# Editing a minibinder against a Corynebacterium MmeI-like protein

The target was an MmeI-like N-terminal domain-containing protein from Corynebacterium.

Target sequence: MSNEEYNLDRETIVDNLTVFADARADRAKSFAGGDAKIDDTDVRQFFTGLFQAFGTDPDRVATSFDEAERLSEGSDNPLSVYWPGVIAGVMKKPGSNLEDAIQGALQTLAAQTEMPEYLLVTDYANVALMNLADDSETTKFHVGEFPKHVDELMSLSKKEIDPEDDEDESK

Starting binder: SERERILAKLAYVRRIYQIFQKQLAGHTARYEAGIDPPHQIEQMNELIAVLNDLAARRERLEALL

Here is the predicted structure of the unmutated complex.
């Protein structure tokens, strides 16, 4: 790529991810005892917070939730977010086998025609991040360690380039 | 063109087939190592079914070329 513009610089993203990671690690303690369940608000806070840390456009964030909901209709393996070409995300119950969750999410993605670059699977406290564009290696880390993985997720901060502007052109 | 769209779909199917083959190889290795063998067999059977479906998709797309 000759030139890519990001919404935020890397140092700002690392600072944002540190705040995000600390907040998510603290929230994760609520699920460890089994007294609380991950609800739809928790799912939205997790992924919205992650995208916001990278400065992802709010319209893209909303679309990513809507696309995942559409793709998940009738699926045994629902997605939480889906951004074609960039990332798919899945939230599972605390204590879930994340390797099994990866396999399930891949089955949902297999029905699609566009591959995300990354698949992120989490049970809130634990994250498995799989690079689908490369040798399919999976990086596993605790949610509090997110800032260590900023370079893998920089595409969340890329500005979307549309060569055809929305200026209404005759043709 | 229609040909370009079919070729793009084939590239996608081939890529995800490779991913599922790698997953299957991992389960096979764990089964042979004695790590939770019933679980590995369950996962291997699921993956074989997916790989067969992907192979059928590939054949249908190739027939359109």
């Amino acid at each position: 790529m000759s030139n890519e513009e990001y919404n935020l610089d890397r140092e700002t993203i690392v600072d944002n991810l540190t705040v995000f990671a600390d907040a998510r690690a603290d929230r994760a303690k609520s699920f460890a005892g089994g007294d609380a369940k991950i609800d739809d608000t928790d799912v939205r806070q997790f992924f919205t917070g992650l995208f916001q840390a990278f400065g992802t456009d709010p319209d893209r964030v909303a679309t990513s939730f809507d696309e995942a909901e559409r793709l998940s209709e009738g699926s045994d393996n629902p997605l939480s977010v889906y951004w074609p070409g960039v990332i798919a995300g899945v939230m599972k119950k605390p204590g879930s086998n994340l390797e099994d969750a990866i396999q399930g999410a891949l089955q949902t993605l297999a029905a699609q025609t566009e591959m995300p670059e990354y698949l992120l699977v989490t049970d809130y406290a634990n994250v498995a991040l799989m690079n689908l564009a490369d040798d399919s290696e999976t990086t596993k880390f605790h949610v509090g360690e997110f800032p260590k993985h900023v370079d893998e997720l920089m595409s969340l901060s890329k500005k979307e380039i549309d060569p055809e502007d929305d200026e209404d052109e005759s043709k | 063109s229609e040909r370009e769209r079919i070729l793009a779909k084939l590239a996608y199917v081939r890529r995800i087939y490779q991913i599922f083959q790698k997953q299957l190889a991992g389960h096979t290795a764990r089964y042979e190592a004695g790590i939770d063998p019933p679980h590995q067999i369950e996962q291997m059977n699921e993956l074989i079914a997916v790989l067969n479906d992907l192979a059928a998709r590939r054949e249908r797309l190739e027939a359109l070329l």

Every structure and outcome here was predicted by computer, and nothing was measured in a lab.

## Q43→K

Q43→K, in the binder's second helix, left predicted affinity about the same. The glutamine had hydrogen-bonded to target Q103, whereas the lysine only grazed target D100 and Q103. That bond seemed dispensable, and the starting design remained the parent, the best design so far on which each variant was built.

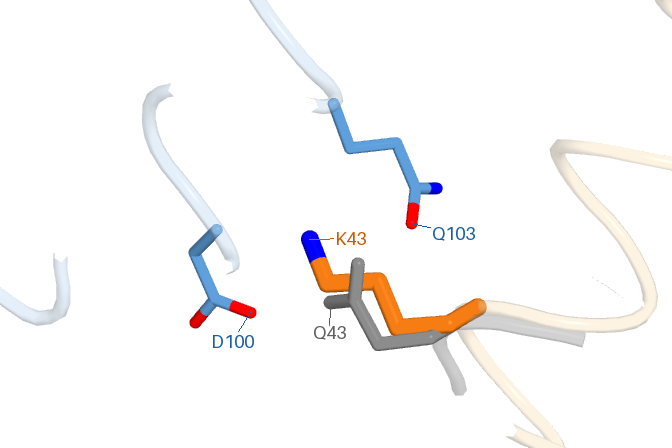
Q43→K beside target D100 and Q103, with the old side chain in gray, the new one in orange and target residues in blue. Throughout, dashed lines are the polar contacts of just the one model drawn; some don't hold up in repeat predictions, and the text doesn't count them.

## Y12→H/N45→E

The Y12→H/N45→E variant scored level with the parent and was not kept. In the binder's first helix, Y12 had lain along target Q112 through M115 and hydrogen-bonded to the backbone of target L109 and Q112. Histidine touched only target T113, suggesting that much of the tyrosine's network was optional. Binder position 45, in the second helix, made no lasting contact in either form.

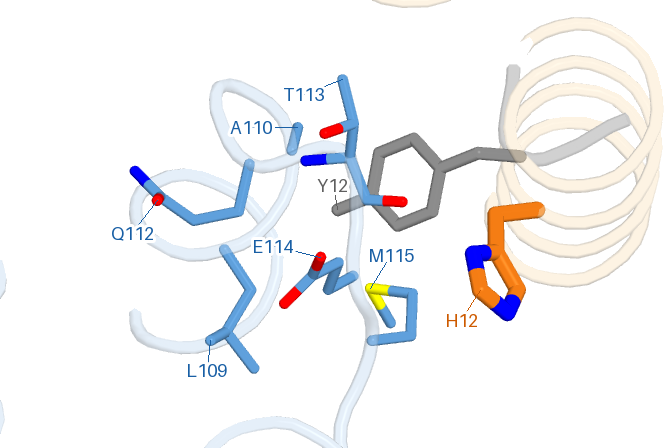
Y12→H near target L109, A110 and Q112 through M115.

## Y12→A/Q18→E

Y12→A/Q18→E was predicted to weaken binding and was dropped. The binder could not be placed reliably, leaving no new contacts to read. Since Q18, in its first helix, had not steadily touched the target, shrinking Y12 to a methyl side chain was the likelier cause, though the added charge could also have mattered.

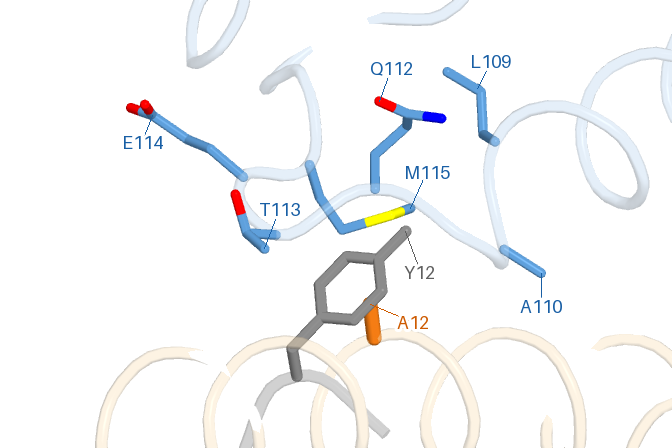
Y12→A with target L109, A110 and Q112 through M115.

## I16→Y

With I16→Y, in the first helix, predicted affinity was far higher, and this variant became the parent. Isoleucine had touched target A110 and M115. Tyrosine kept both, reached target L109 and E114, and hydrogen-bonded to the E114 backbone. Its larger ring probably filled the space between the target's helix and the following loop more completely.

Nearby, binder R15 gained a salt bridge to target D135, while binder K9 and Q23 met target T113 and Q103, respectively. Binder Y12 gave up both hydrogen bonds to the target backbone.

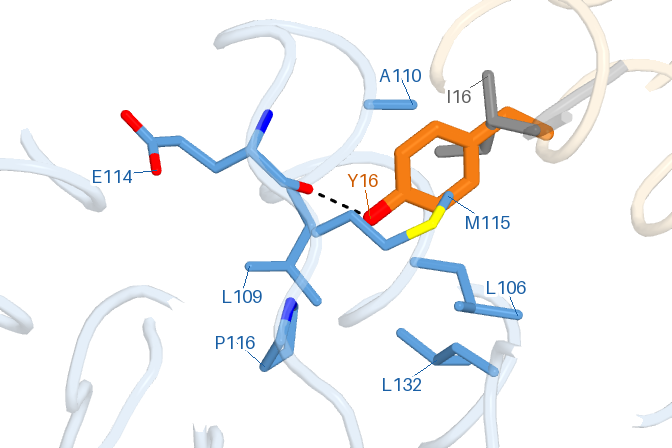
I16→Y among target L109, A110, E114 and M115.

## E4→D/F20→Y

E4→D/F20→Y scored far below the parent and was discarded. Both positions lay in the first helix, where residue 4 had no steady target partner before or after. Binder F20 had nestled against target L106, Q107 and A110, but the variant docked differently, with Y20 against target T48 and hydrogen-bonded to target Q52. The original, largely nonpolar patch may have had no room or partner for an added hydroxyl.

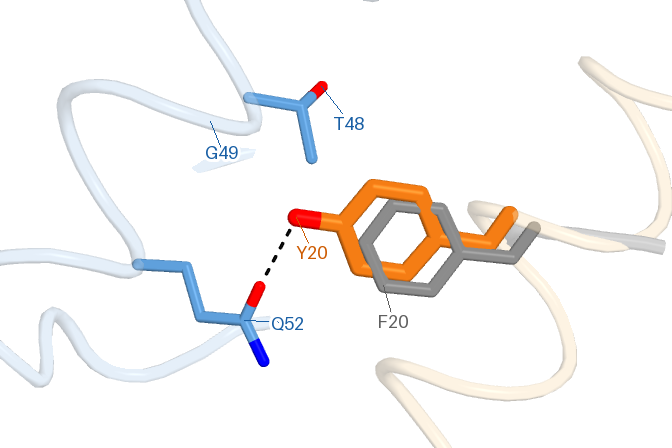
F20→Y near target T48, G49 and Q52, with the parent binder overlaid on the variant's pose.

## E4→D/R15→L

Predicted affinity was lower for E4→D/R15→L, so the parent stayed. Binder position 4 again made no lasting contact. R15, in the binder's first helix, had touched target M115, hydrogen-bonded to the backbone of target L132 and paired with target D135. Leucine preserved only the M115 contact. The lost polar links plausibly explained the drop, which came despite a new salt bridge from binder K22 to target D135.

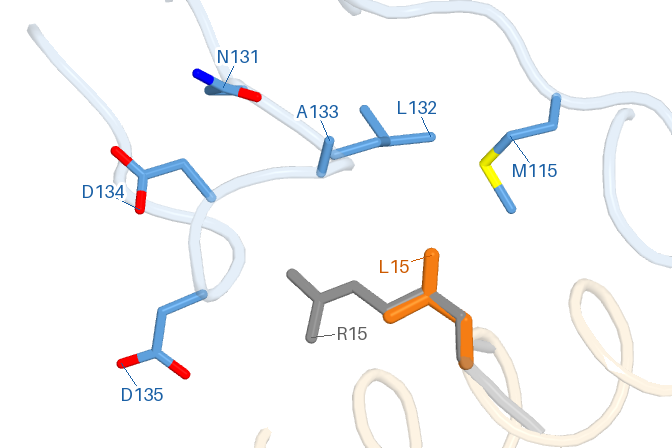
R15→L facing target M115, L132 and D135.

## K9→E

Reversing a first-helix charge with K9→E made little difference to predicted binding, and the edit was not carried forward. Both side chains rested against target T113, a contact that appeared indifferent to charge.

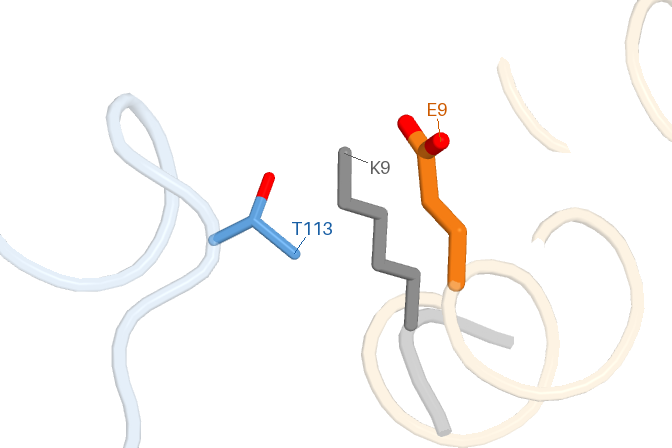
K9→E next to target T113.

## I19→F/F20→L

I19→F/F20→L was predicted to weaken binding sharply and was rejected. In the parent's first helix, I19 had touched target M130, and F20 had covered target L106, Q107 and A110. The variant had no dependable docking position. Both edits kept hydrophobic side chains, which suggested that shape mattered here, although crowding at 19 could not be separated from losing the ring at 20.

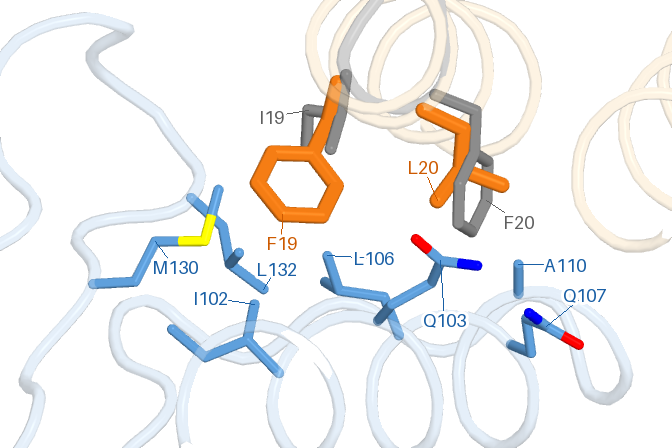
I19→F/F20→L overlaid on the parent's pose, near target L106, Q107, A110 and M130.

## Y12→F/Y16→M

The Y12→F/Y16→M variant scored below the parent and was set aside. Binder F12 spread over more of the target than Y12 had, adding A110, Q112 and E114. Binder M16 kept target A110 and M115 and picked up L106, but lost L109 and E114, including the backbone hydrogen bond. Binder R57 also lost its bond to target T113. A flexible methionine may have filled the site less well than a rigid ring.

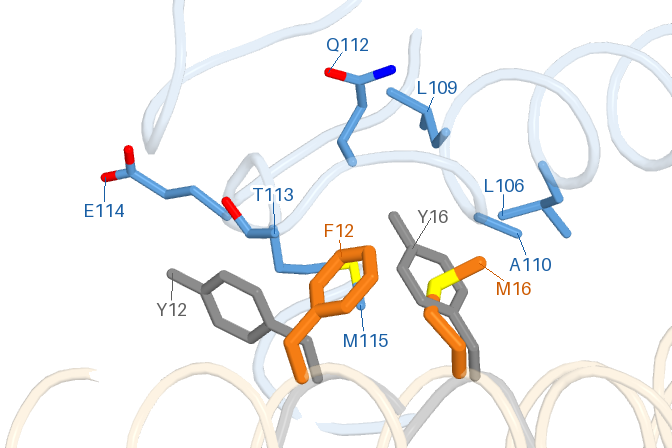
Y12→F/Y16→M against target L106, L109, A110 and Q112 through M115.

## Q23→L/Q43→K

Together, Q23→L/Q43→K were predicted to strengthen binding, and both joined Y16 in the new parent. L23, in the binder's first helix, leaned on target Q103 as the glutamine had. Binder K43 lay against target D100 and used its own backbone to hydrogen-bond to Q103.

Leucine is generally easier to bury than glutamine, and lysine would complement the target's acidic D100, though no salt bridge appeared. The earlier neutral result for Q43→K hinted at a role for L23, but it came from a different parent, so the gain belonged to the pair.

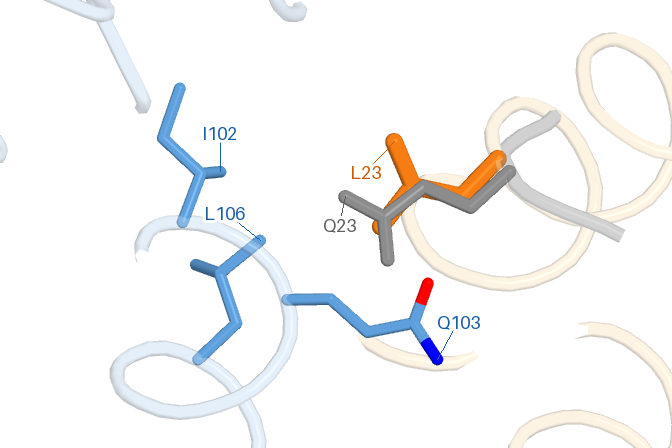
Q23→L alongside target I102, Q103 and L106.

## Y12→H/Y16→M

Y12→H/Y16→M lowered predicted affinity and was not kept. Binder Y12 had rested on target T113 and M115, while histidine only brushed T113. Binder M16 held target A110 and M115 but again lost L109 and E114. Histidine at 12 had been tolerated earlier, and both variants containing M16 fell short, pointing toward the missing ring at 16.

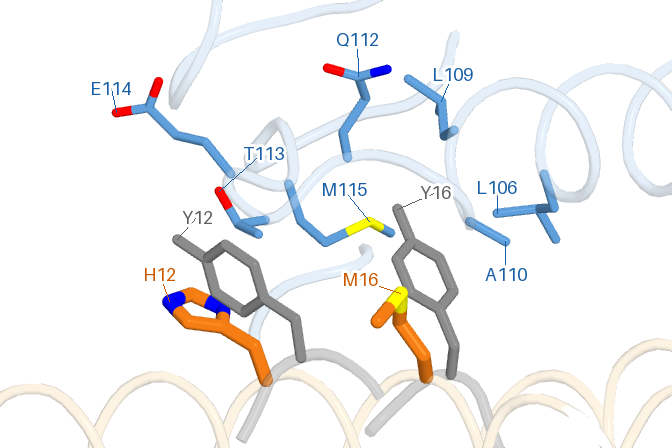
Y12→H/Y16→M beside target L109, A110, T113, E114 and M115.

## Y12→F/Y16→F

Removing both hydroxyls through Y12→F/Y16→F left predicted affinity essentially unchanged, and the parent stood. Binder F12 again spread along the target loop. Binder F16 lost target E114 and its backbone hydrogen bond, but kept L109, A110 and M115 and added L106. The ring at 16 therefore seemed more important than its hydroxyl.

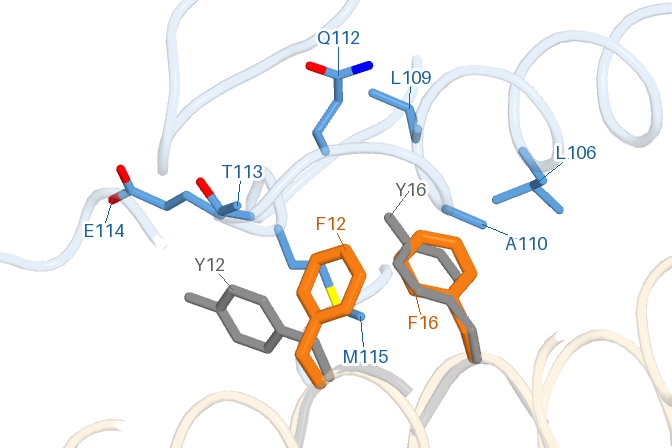
Y12→F/Y16→F with target L106, L109, A110 and Q112 through M115.

## K43→Y

The single edit K43→Y was predicted to weaken binding, so lysine stayed. Tyrosine made only glancing contact with target D100 and Q103, where K43 had supplied packing and a backbone hydrogen bond. Binder H39 also lost its bond to target D100, and binder L23 its contact with target Q103. The bulky, uncharged ring apparently unsettled this end of the interface.

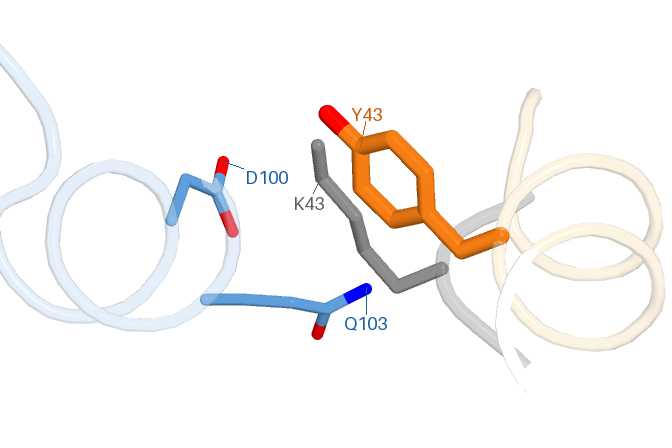
K43→Y near target D100 and Q103.

## F20→Q/L47→Q

Predicted affinity was far lower with F20→Q/L47→Q, which was discarded. Binder F20 had sat on target L106, Q107 and A110, with L47 from the binder's second helix against target Q103. No trustworthy placement emerged for the variant. Two polar amides probably spoiled the binder's hydrophobic face, though their separate effects were unknown.

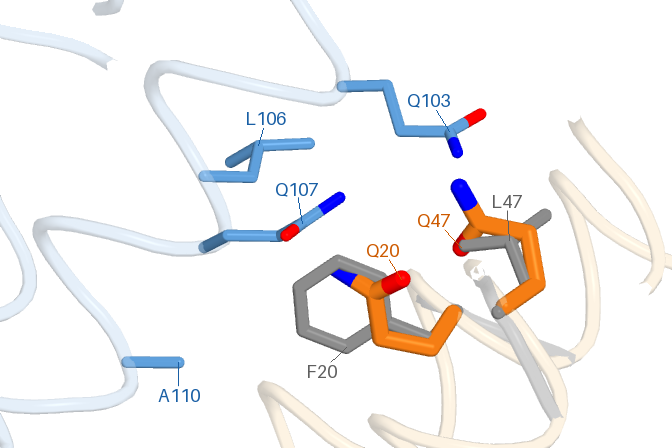
F20→Q/L47→Q overlaid on the parent's pose, with target Q103, L106, Q107 and A110.

## H39→R/E46→T

H39→R/E46→T, both in the second helix, scored below the parent and went no further. Arginine replaced the histidine's hydrogen bond to target D100 with a salt bridge. Threonine lost the glutamate's bond to target Q103 and scarcely reached target Q107, while binder V50 also lost touch with Q107. The shorter side chain at 46 may have cost more than the salt bridge returned, but neither edit was tested alone.

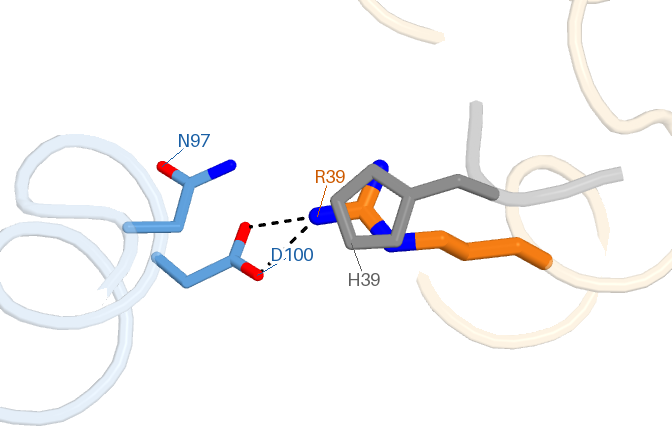
H39→R facing target N97 and D100.

## Y12→V/Y16→F

Y12→V/Y16→F scored above the parent, and both edits were kept. Binder V12 touched target T113 and M115, just as tyrosine had. Binder F16 retained target L109, A110, E114 and M115 without the hydrogen bond. Elsewhere, binder K22 gained a bond to the backbone of target D135, and binder K43 settled against target Q103.

This variant differed from Y12→F/Y16→F only at position 12, so the predictions preferred valine to phenylalanine beside F16. Perhaps the smaller neighbor let the ring seat more comfortably.

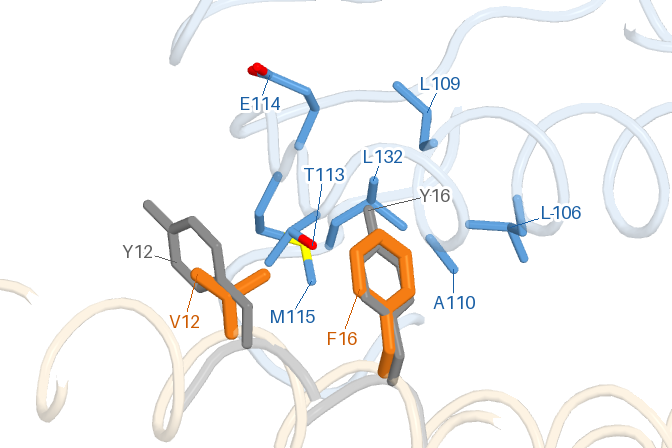
Y12→V/Y16→F among target L109, A110, T113, E114 and M115.

## The resulting design

The best design overall carried Y12→V/I16→F/Q23→L/Q43→K. Its predicted affinity was far higher than the starting binder's, and its interface was modelled with confidence.

Final binder: SERERILAKLAVVRRFYQIFQKLLAGHTARYEAGIDPPHQIEKMNELIAVLNDLAARRERLEALL

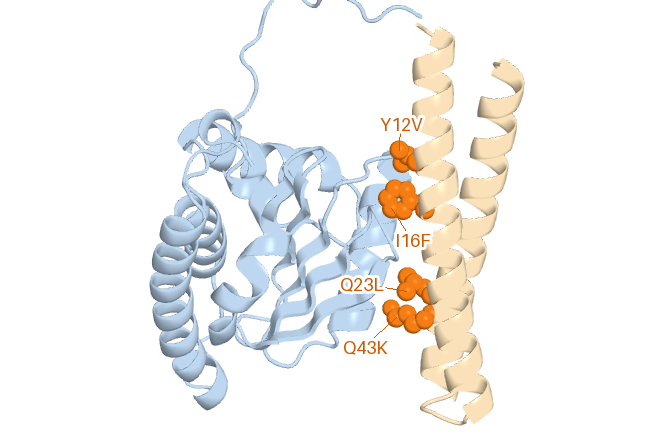
The whole final complex, with the target in pale blue, the binder in pale orange and side chains that differ from the start as orange spheres.

## What this target wants from a binder

The predictions favored two aromatic anchors on the binder's first helix: phenylalanine or tyrosine at 16, against target L109, A110, E114 and M115, and phenylalanine at 20, against target L106, Q107 and A110. Beside F16, a compact valine at 12 did better than a ring that touched more of the target.

Around those anchors, the favored binder kept R15 for polar links to the target loop around L132. It met target D100, Q103 and Q107 with hydrogen-bonding H39 and E46, hydrophobic L47, and the L23/K43 pair.

The predictions argued most strongly against disturbing binder F20, since every variant that replaced it fell far behind, though each carried a second edit. They also disfavored tyrosine at binder position 43 and, on evidence from paired edits only, alanine at 12, leucine at 15, methionine at 16 and the R39/T46 combination.